Researcher: An arginine juts from a helix of our target, the halobacterial tRNA 2-thiouridine synthesizing protein A, toward both chains of an antibody Fv. What suits the surface around it?

Target: MECVDVTGEVCPRPALIVRRRLSDLEPDDELLVRGDYPPAKRNLRRTCTKHGYDVEDRPPSEDRDGGFELLIRPTEAAGSRRRAEDDDRR

Starting Fv: VH: EVQLVESGGGLVQPGRSLRLSCTASGFTFSSYNMSWVRQAPGKGLEWVAEISSPAPVIHTEYAESVKGRFTISRDDSKSIVYLQMNSLRTEDTALYYCTRLPNEEDISGFQIFDYMDVWGKGTTVTVSS VL: DIQMTQSPSSVSASVGDRVTITCRASQSIGSFLNWYQQKPGKAPKLLIYAASSLQSGVPSRFSGSGSGTDFTLTISSLQPEDFASYFCQQAATDVLTFGGGTKVEME

Modeller: That is target R42, with each chain numbered sequentially rather than by an antibody scheme. All structures and binding outcomes here are computed, not measured.

Researcher: What does heavy-chain E105T do in CDR-H3?

Modeller: It is predicted to bind worse. The glutamate forms a salt bridge with target R19, rests against K50 and H51, and hydrogen-bonds to H51. Threonine is shorter and uncharged, but the variant has no reliable pose to inspect.

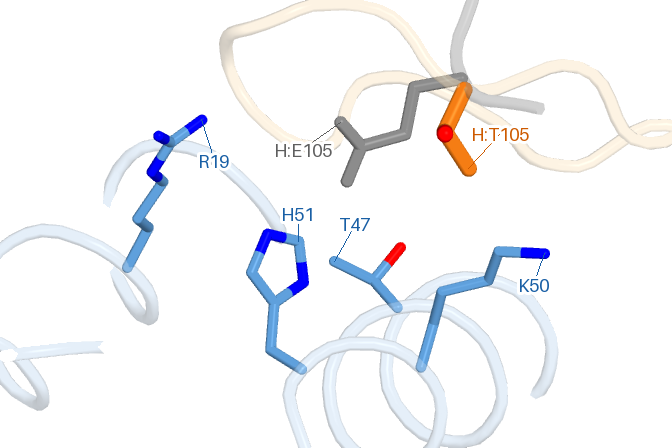
Heavy-chain E105T, with the old side chain gray, the new one orange, and target R19, T47, K50 and H51 blue. Only one of the repeated predictions is pictured each time, with dashes for its possible hydrogen bonds; the discussion ignores those that don't recur across predictions.

Researcher: And a larger residue, heavy-chain E105W?

Modeller: That too is predicted to bind worse, with no dependable placement. Since small and large replacements both lose, this basic patch probably favors the negative charge.

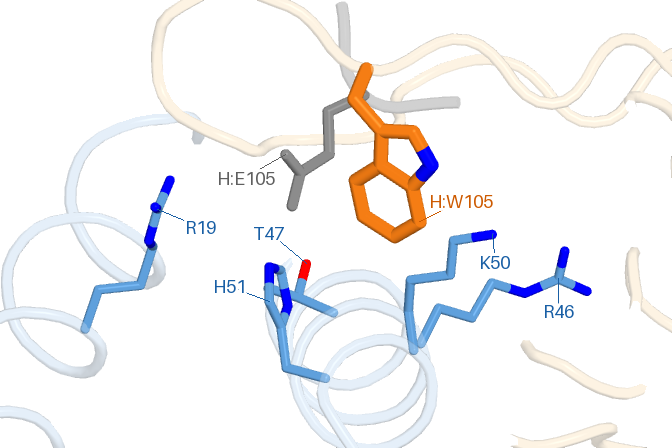
Heavy-chain E105W with target R19, R46, T47, K50 and H51.

Researcher: What about heavy-chain H59P in CDR-H2?

Modeller: Predicted binding is worse. Histidine lies against target R45. Proline may remove that support or distort the backbone, though its pose is too uncertain to tell.

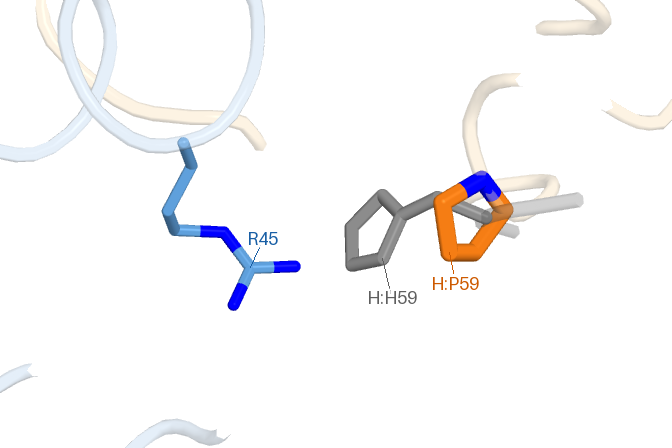
Heavy-chain H59P with target R45.

Researcher: And heavy-chain D114Y in CDR-H3?

Modeller: It is expected to bind worse. Aspartate pairs with target R42 and R46, whose charges tyrosine cannot balance. That is the likely cost, although no trustworthy complex emerges.

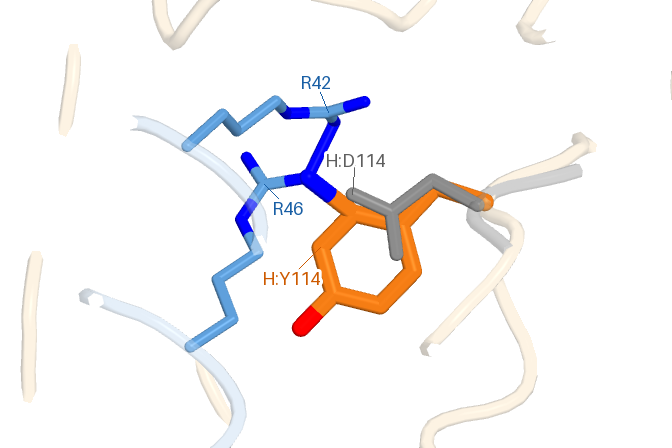
Heavy-chain D114Y with target R42 and R46.

Researcher: How does light-chain G30F fare in CDR-L1?

Modeller: It is predicted to bind worse. Glycine's backbone hydrogen bond to target Y37 disappears, and phenylalanine only grazes V10, C11 and Y37. Heavy-chain E105 gains a hydrogen bond to target T47, but heavy-chain F110 leaves target A15. The ring seems to offer little in return.

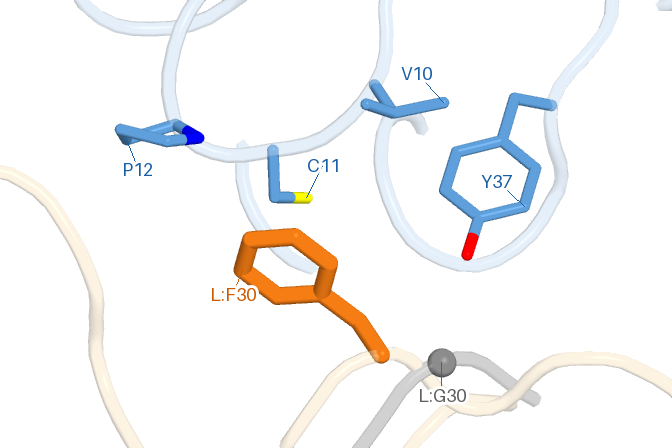
Light-chain G30F with target V10, C11, P12 and Y37.

Researcher: And light-chain D94A/L96Y in CDR-L3?

Modeller: The pair is predicted to bind worse, so the start remains the current lead. Light-chain D94 forms salt bridges with target R42 and R45, despite sitting near the acidic D57, while light-chain L96 just brushes target R42. Losing the charge may hurt, but the pose is unresolved and neither swap is isolated.

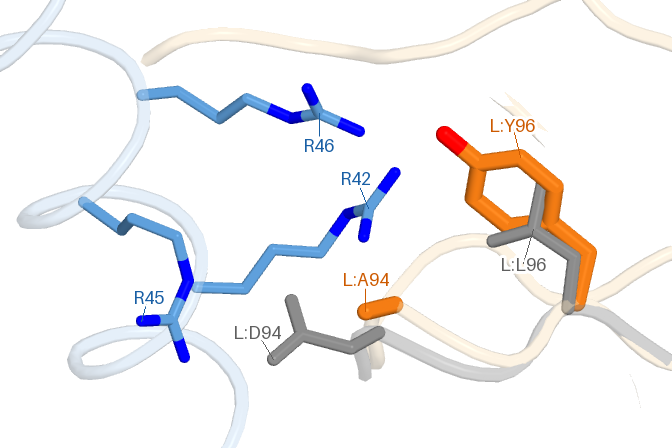
Light-chain D94A/L96Y, laid onto the earlier design's pose, with target R42, R45 and R46.

Researcher: What happens with heavy-chain G109T in CDR-H3?

Modeller: It is predicted to bind far better and becomes the current lead. Glycine's backbone bond to target R19 gives way to threonine packing against target P12, and heavy-chain E105 gains a hydrogen bond to target T47. These gains apparently outweigh losing heavy-chain E50's salt bridges to target R42 and R46, and heavy-chain P56's contact with target G52.

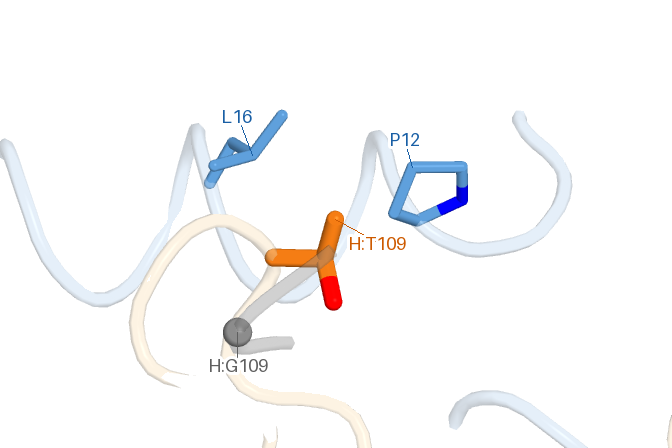
Heavy-chain G109T with target P12 and L16.

Researcher: From there, heavy-chain Q111N in the same loop?

Modeller: Predicted binding is far worse. Glutamine lies against target C11 and P12, whereas asparagine hydrogen-bonds to target N43 instead. One carbon shorter, it probably cannot reach the same surface.

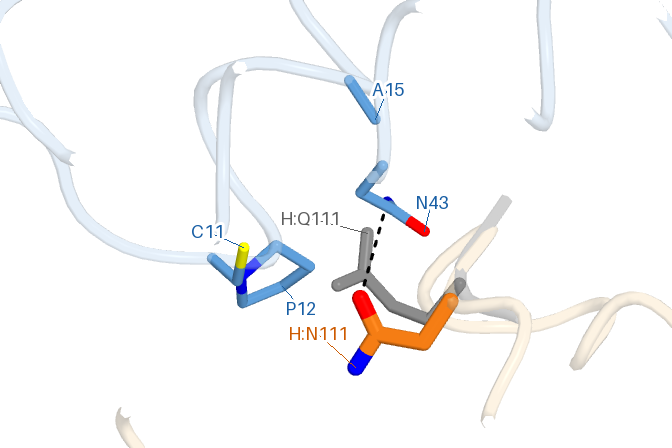
Heavy-chain Q111N with target C11, P12, A15 and N43.

Researcher: And heavy-chain E50I with light-chain F32S, in CDR-H2 and CDR-L1?

Modeller: This step is predicted to bind far worse. By now heavy-chain E50 only skims target R42, while light-chain F32 covers target C11 and P39. Neither replacement holds a stable contact. Heavy-chain Q111 also loses target C11, and light-chain T93 and D94 lose their bonds to target R42. The missing ring is a plausible cause, but the swaps cannot be separated.

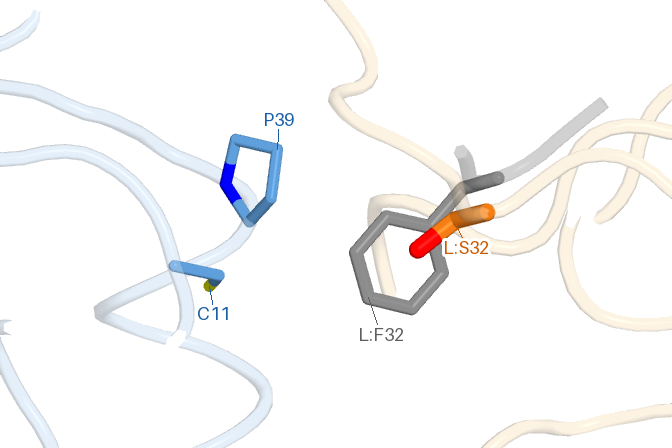
Light-chain F32S with target C11 and P39.

Researcher: What of heavy-chain F110W in CDR-H3?

Modeller: It is predicted to bind better and is carried forward. Phenylalanine contacts target A15, L16 and R19. Tryptophan spans R19, L22, T47 and H51, keeps the backbone bond to N43 and adds a hydrogen bond to H51. Heavy-chain I107 and S108 gain backbone bonds to target R19, though heavy-chain Q111 loses target C11. A larger ring able to donate a hydrogen bond seems to suit this partly polar pocket.

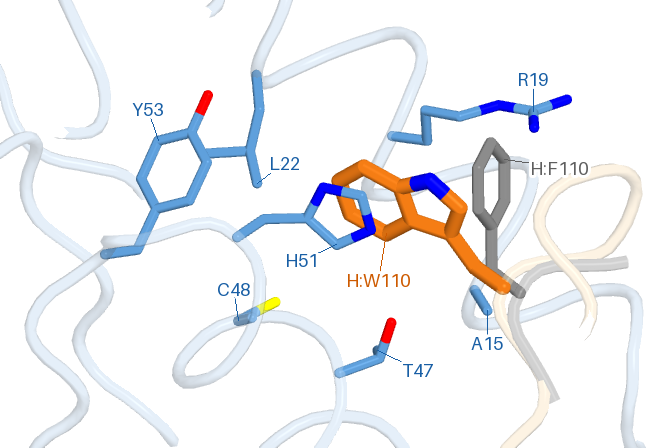
Heavy-chain F110W with target A15, R19, L22, T47 and H51.

Researcher: Next door, heavy-chain Q111L?

Modeller: It is modelled to bind far worse. Leucine keeps target P12 and adds C11, while heavy-chain E50 and H59 regain target R42 and R45, respectively. The contacts do not explain the drop.

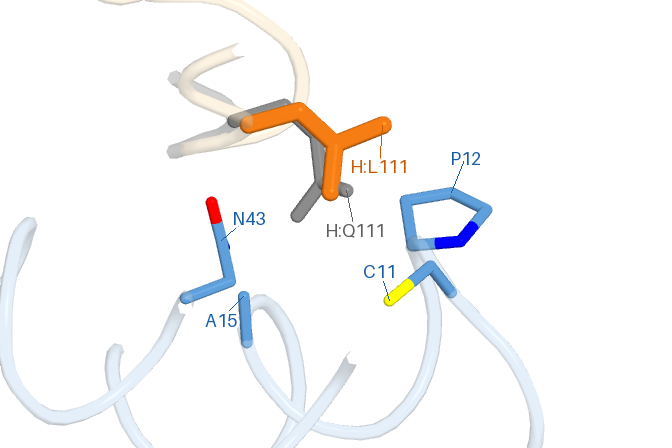
Heavy-chain Q111L with target C11, P12, A15 and N43.

Researcher: And heavy-chain T109S/W110F?

Modeller: Far worse binding is predicted. Serine, like threonine in the current lead, only brushes the target around P12. Phenylalanine still packs, but lacks the target L22 contact and H51 hydrogen bond. Bonds from heavy-chain E105 to target T47 and heavy-chain S108 to target R19 also go. Undoing the tryptophan probably contributes, while serine's share is unknown.

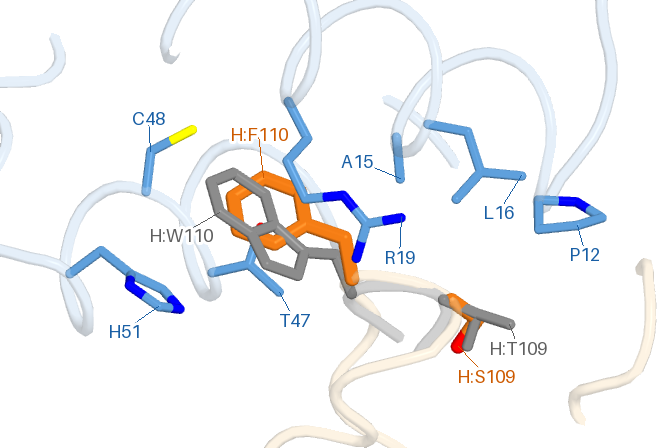
Heavy-chain T109S/W110F with target P12, A15, R19, T47 and H51.

Researcher: What about heavy-chain Q111Y?

Modeller: It is predicted to bind far worse, even though tyrosine adds target C11, A15 and N43 to the P12 contact. With asparagine and leucine also losing, glutamine's combination of length, slimness and polarity may be what fits.

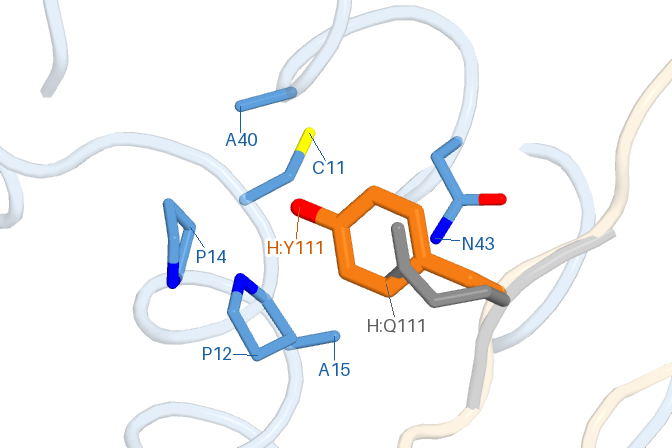
Heavy-chain Q111Y with target C11, P12, A15 and N43.

Researcher: And its neighbor, heavy-chain I112R?

Modeller: The prediction is far worse binding. Arginine retains isoleucine's backbone bond to target N43 and packing against R46 and T47. Heavy-chain W110 and Q111 gain contacts, but heavy-chain N103 and E105 lose contacts with target K50, and E105 its bond to target T47. Positive charge beside target R46 and K50 may unsettle the loop.

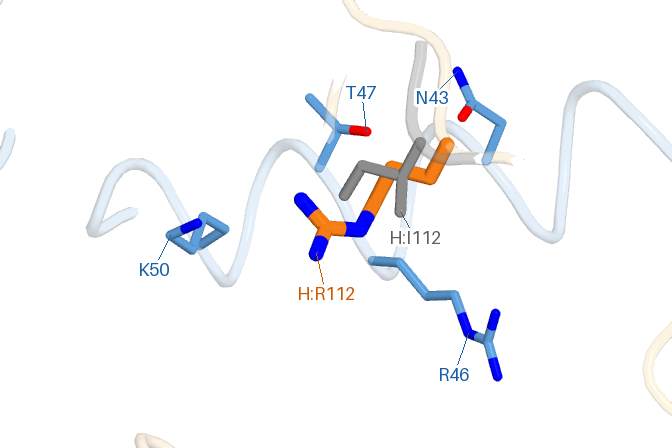
Heavy-chain I112R with target N43, R46, T47 and K50.

Researcher: How about heavy-chain V57R/P102S, in CDR-H2 and CDR-H3?

Modeller: The pair is predicted to bind better and becomes the current lead. Valine has no lasting contact, whereas arginine forms salt bridges with target D54 and E56 and hydrogen-bonds to the V55 backbone, despite nearby target R73. Heavy-chain E50, P56 and H59 gain contacts, while heavy-chain N103 and light-chain G30 and A91 lose backbone bonds. Matching the acidic strand plausibly helps. Heavy-chain position 102 holds no stable contact either way, but could reshape its loop, so credit stays with the pair.

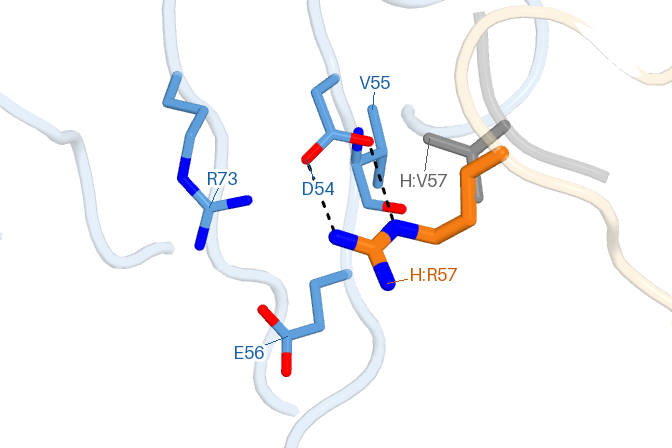
Heavy-chain V57R, with the old binder laid onto the new pose, beside target D54, V55, E56 and R73.

Researcher: Which design ranks highest overall?

Modeller: The one carrying heavy-chain V57R/P102S/G109T/F110W. It is predicted to bind far better than the start, with a confidently modelled interface.

Its sequence: VH: EVQLVESGGGLVQPGRSLRLSCTASGFTFSSYNMSWVRQAPGKGLEWVAEISSPAPRIHTEYAESVKGRFTISRDDSKSIVYLQMNSLRTEDTALYYCTRLSNEEDISTWQIFDYMDVWGKGTTVTVSS VL: DIQMTQSPSSVSASVGDRVTITCRASQSIGSFLNWYQQKPGKAPKLLIYAASSLQSGVPSRFSGSGSGTDFTLTISSLQPEDFASYFCQQAATDVLTFGGGTKVEME

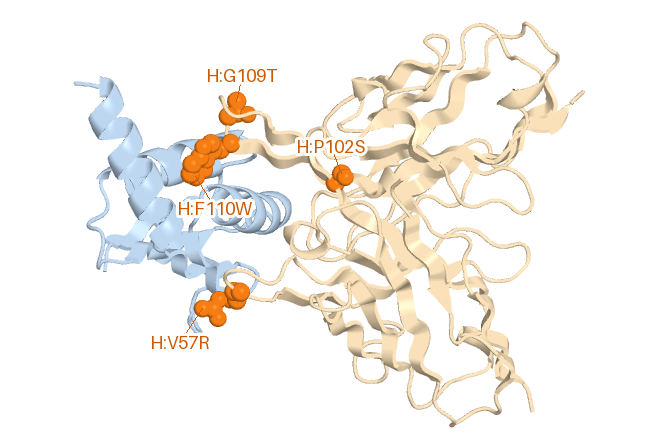
The final complex, target pale blue and binder pale orange, with side chains that differ from the start as orange spheres.

Researcher: So what does this target want from a binder?

Modeller: The predictions favor acids facing its basic helices: heavy-chain E105 near target K50, heavy-chain D114 at target R42 and R46, and probably light-chain D94 at target K41 and R45. Its acidic strand appears to welcome heavy-chain R57, seen only alongside S102.

For packing, they favor heavy-chain T109 and Q111 against target P12, heavy-chain W110 between target R19 and H51, and the uncharged heavy-chain I112 along target R46 and T47. They also favor keeping heavy-chain H59 and, less certainly, light-chain F32. They disfavor removing those acids, bulk at light-chain 30, positive charge at heavy-chain 112, and replacing heavy-chain Q111, even with a residue that touches more of the target.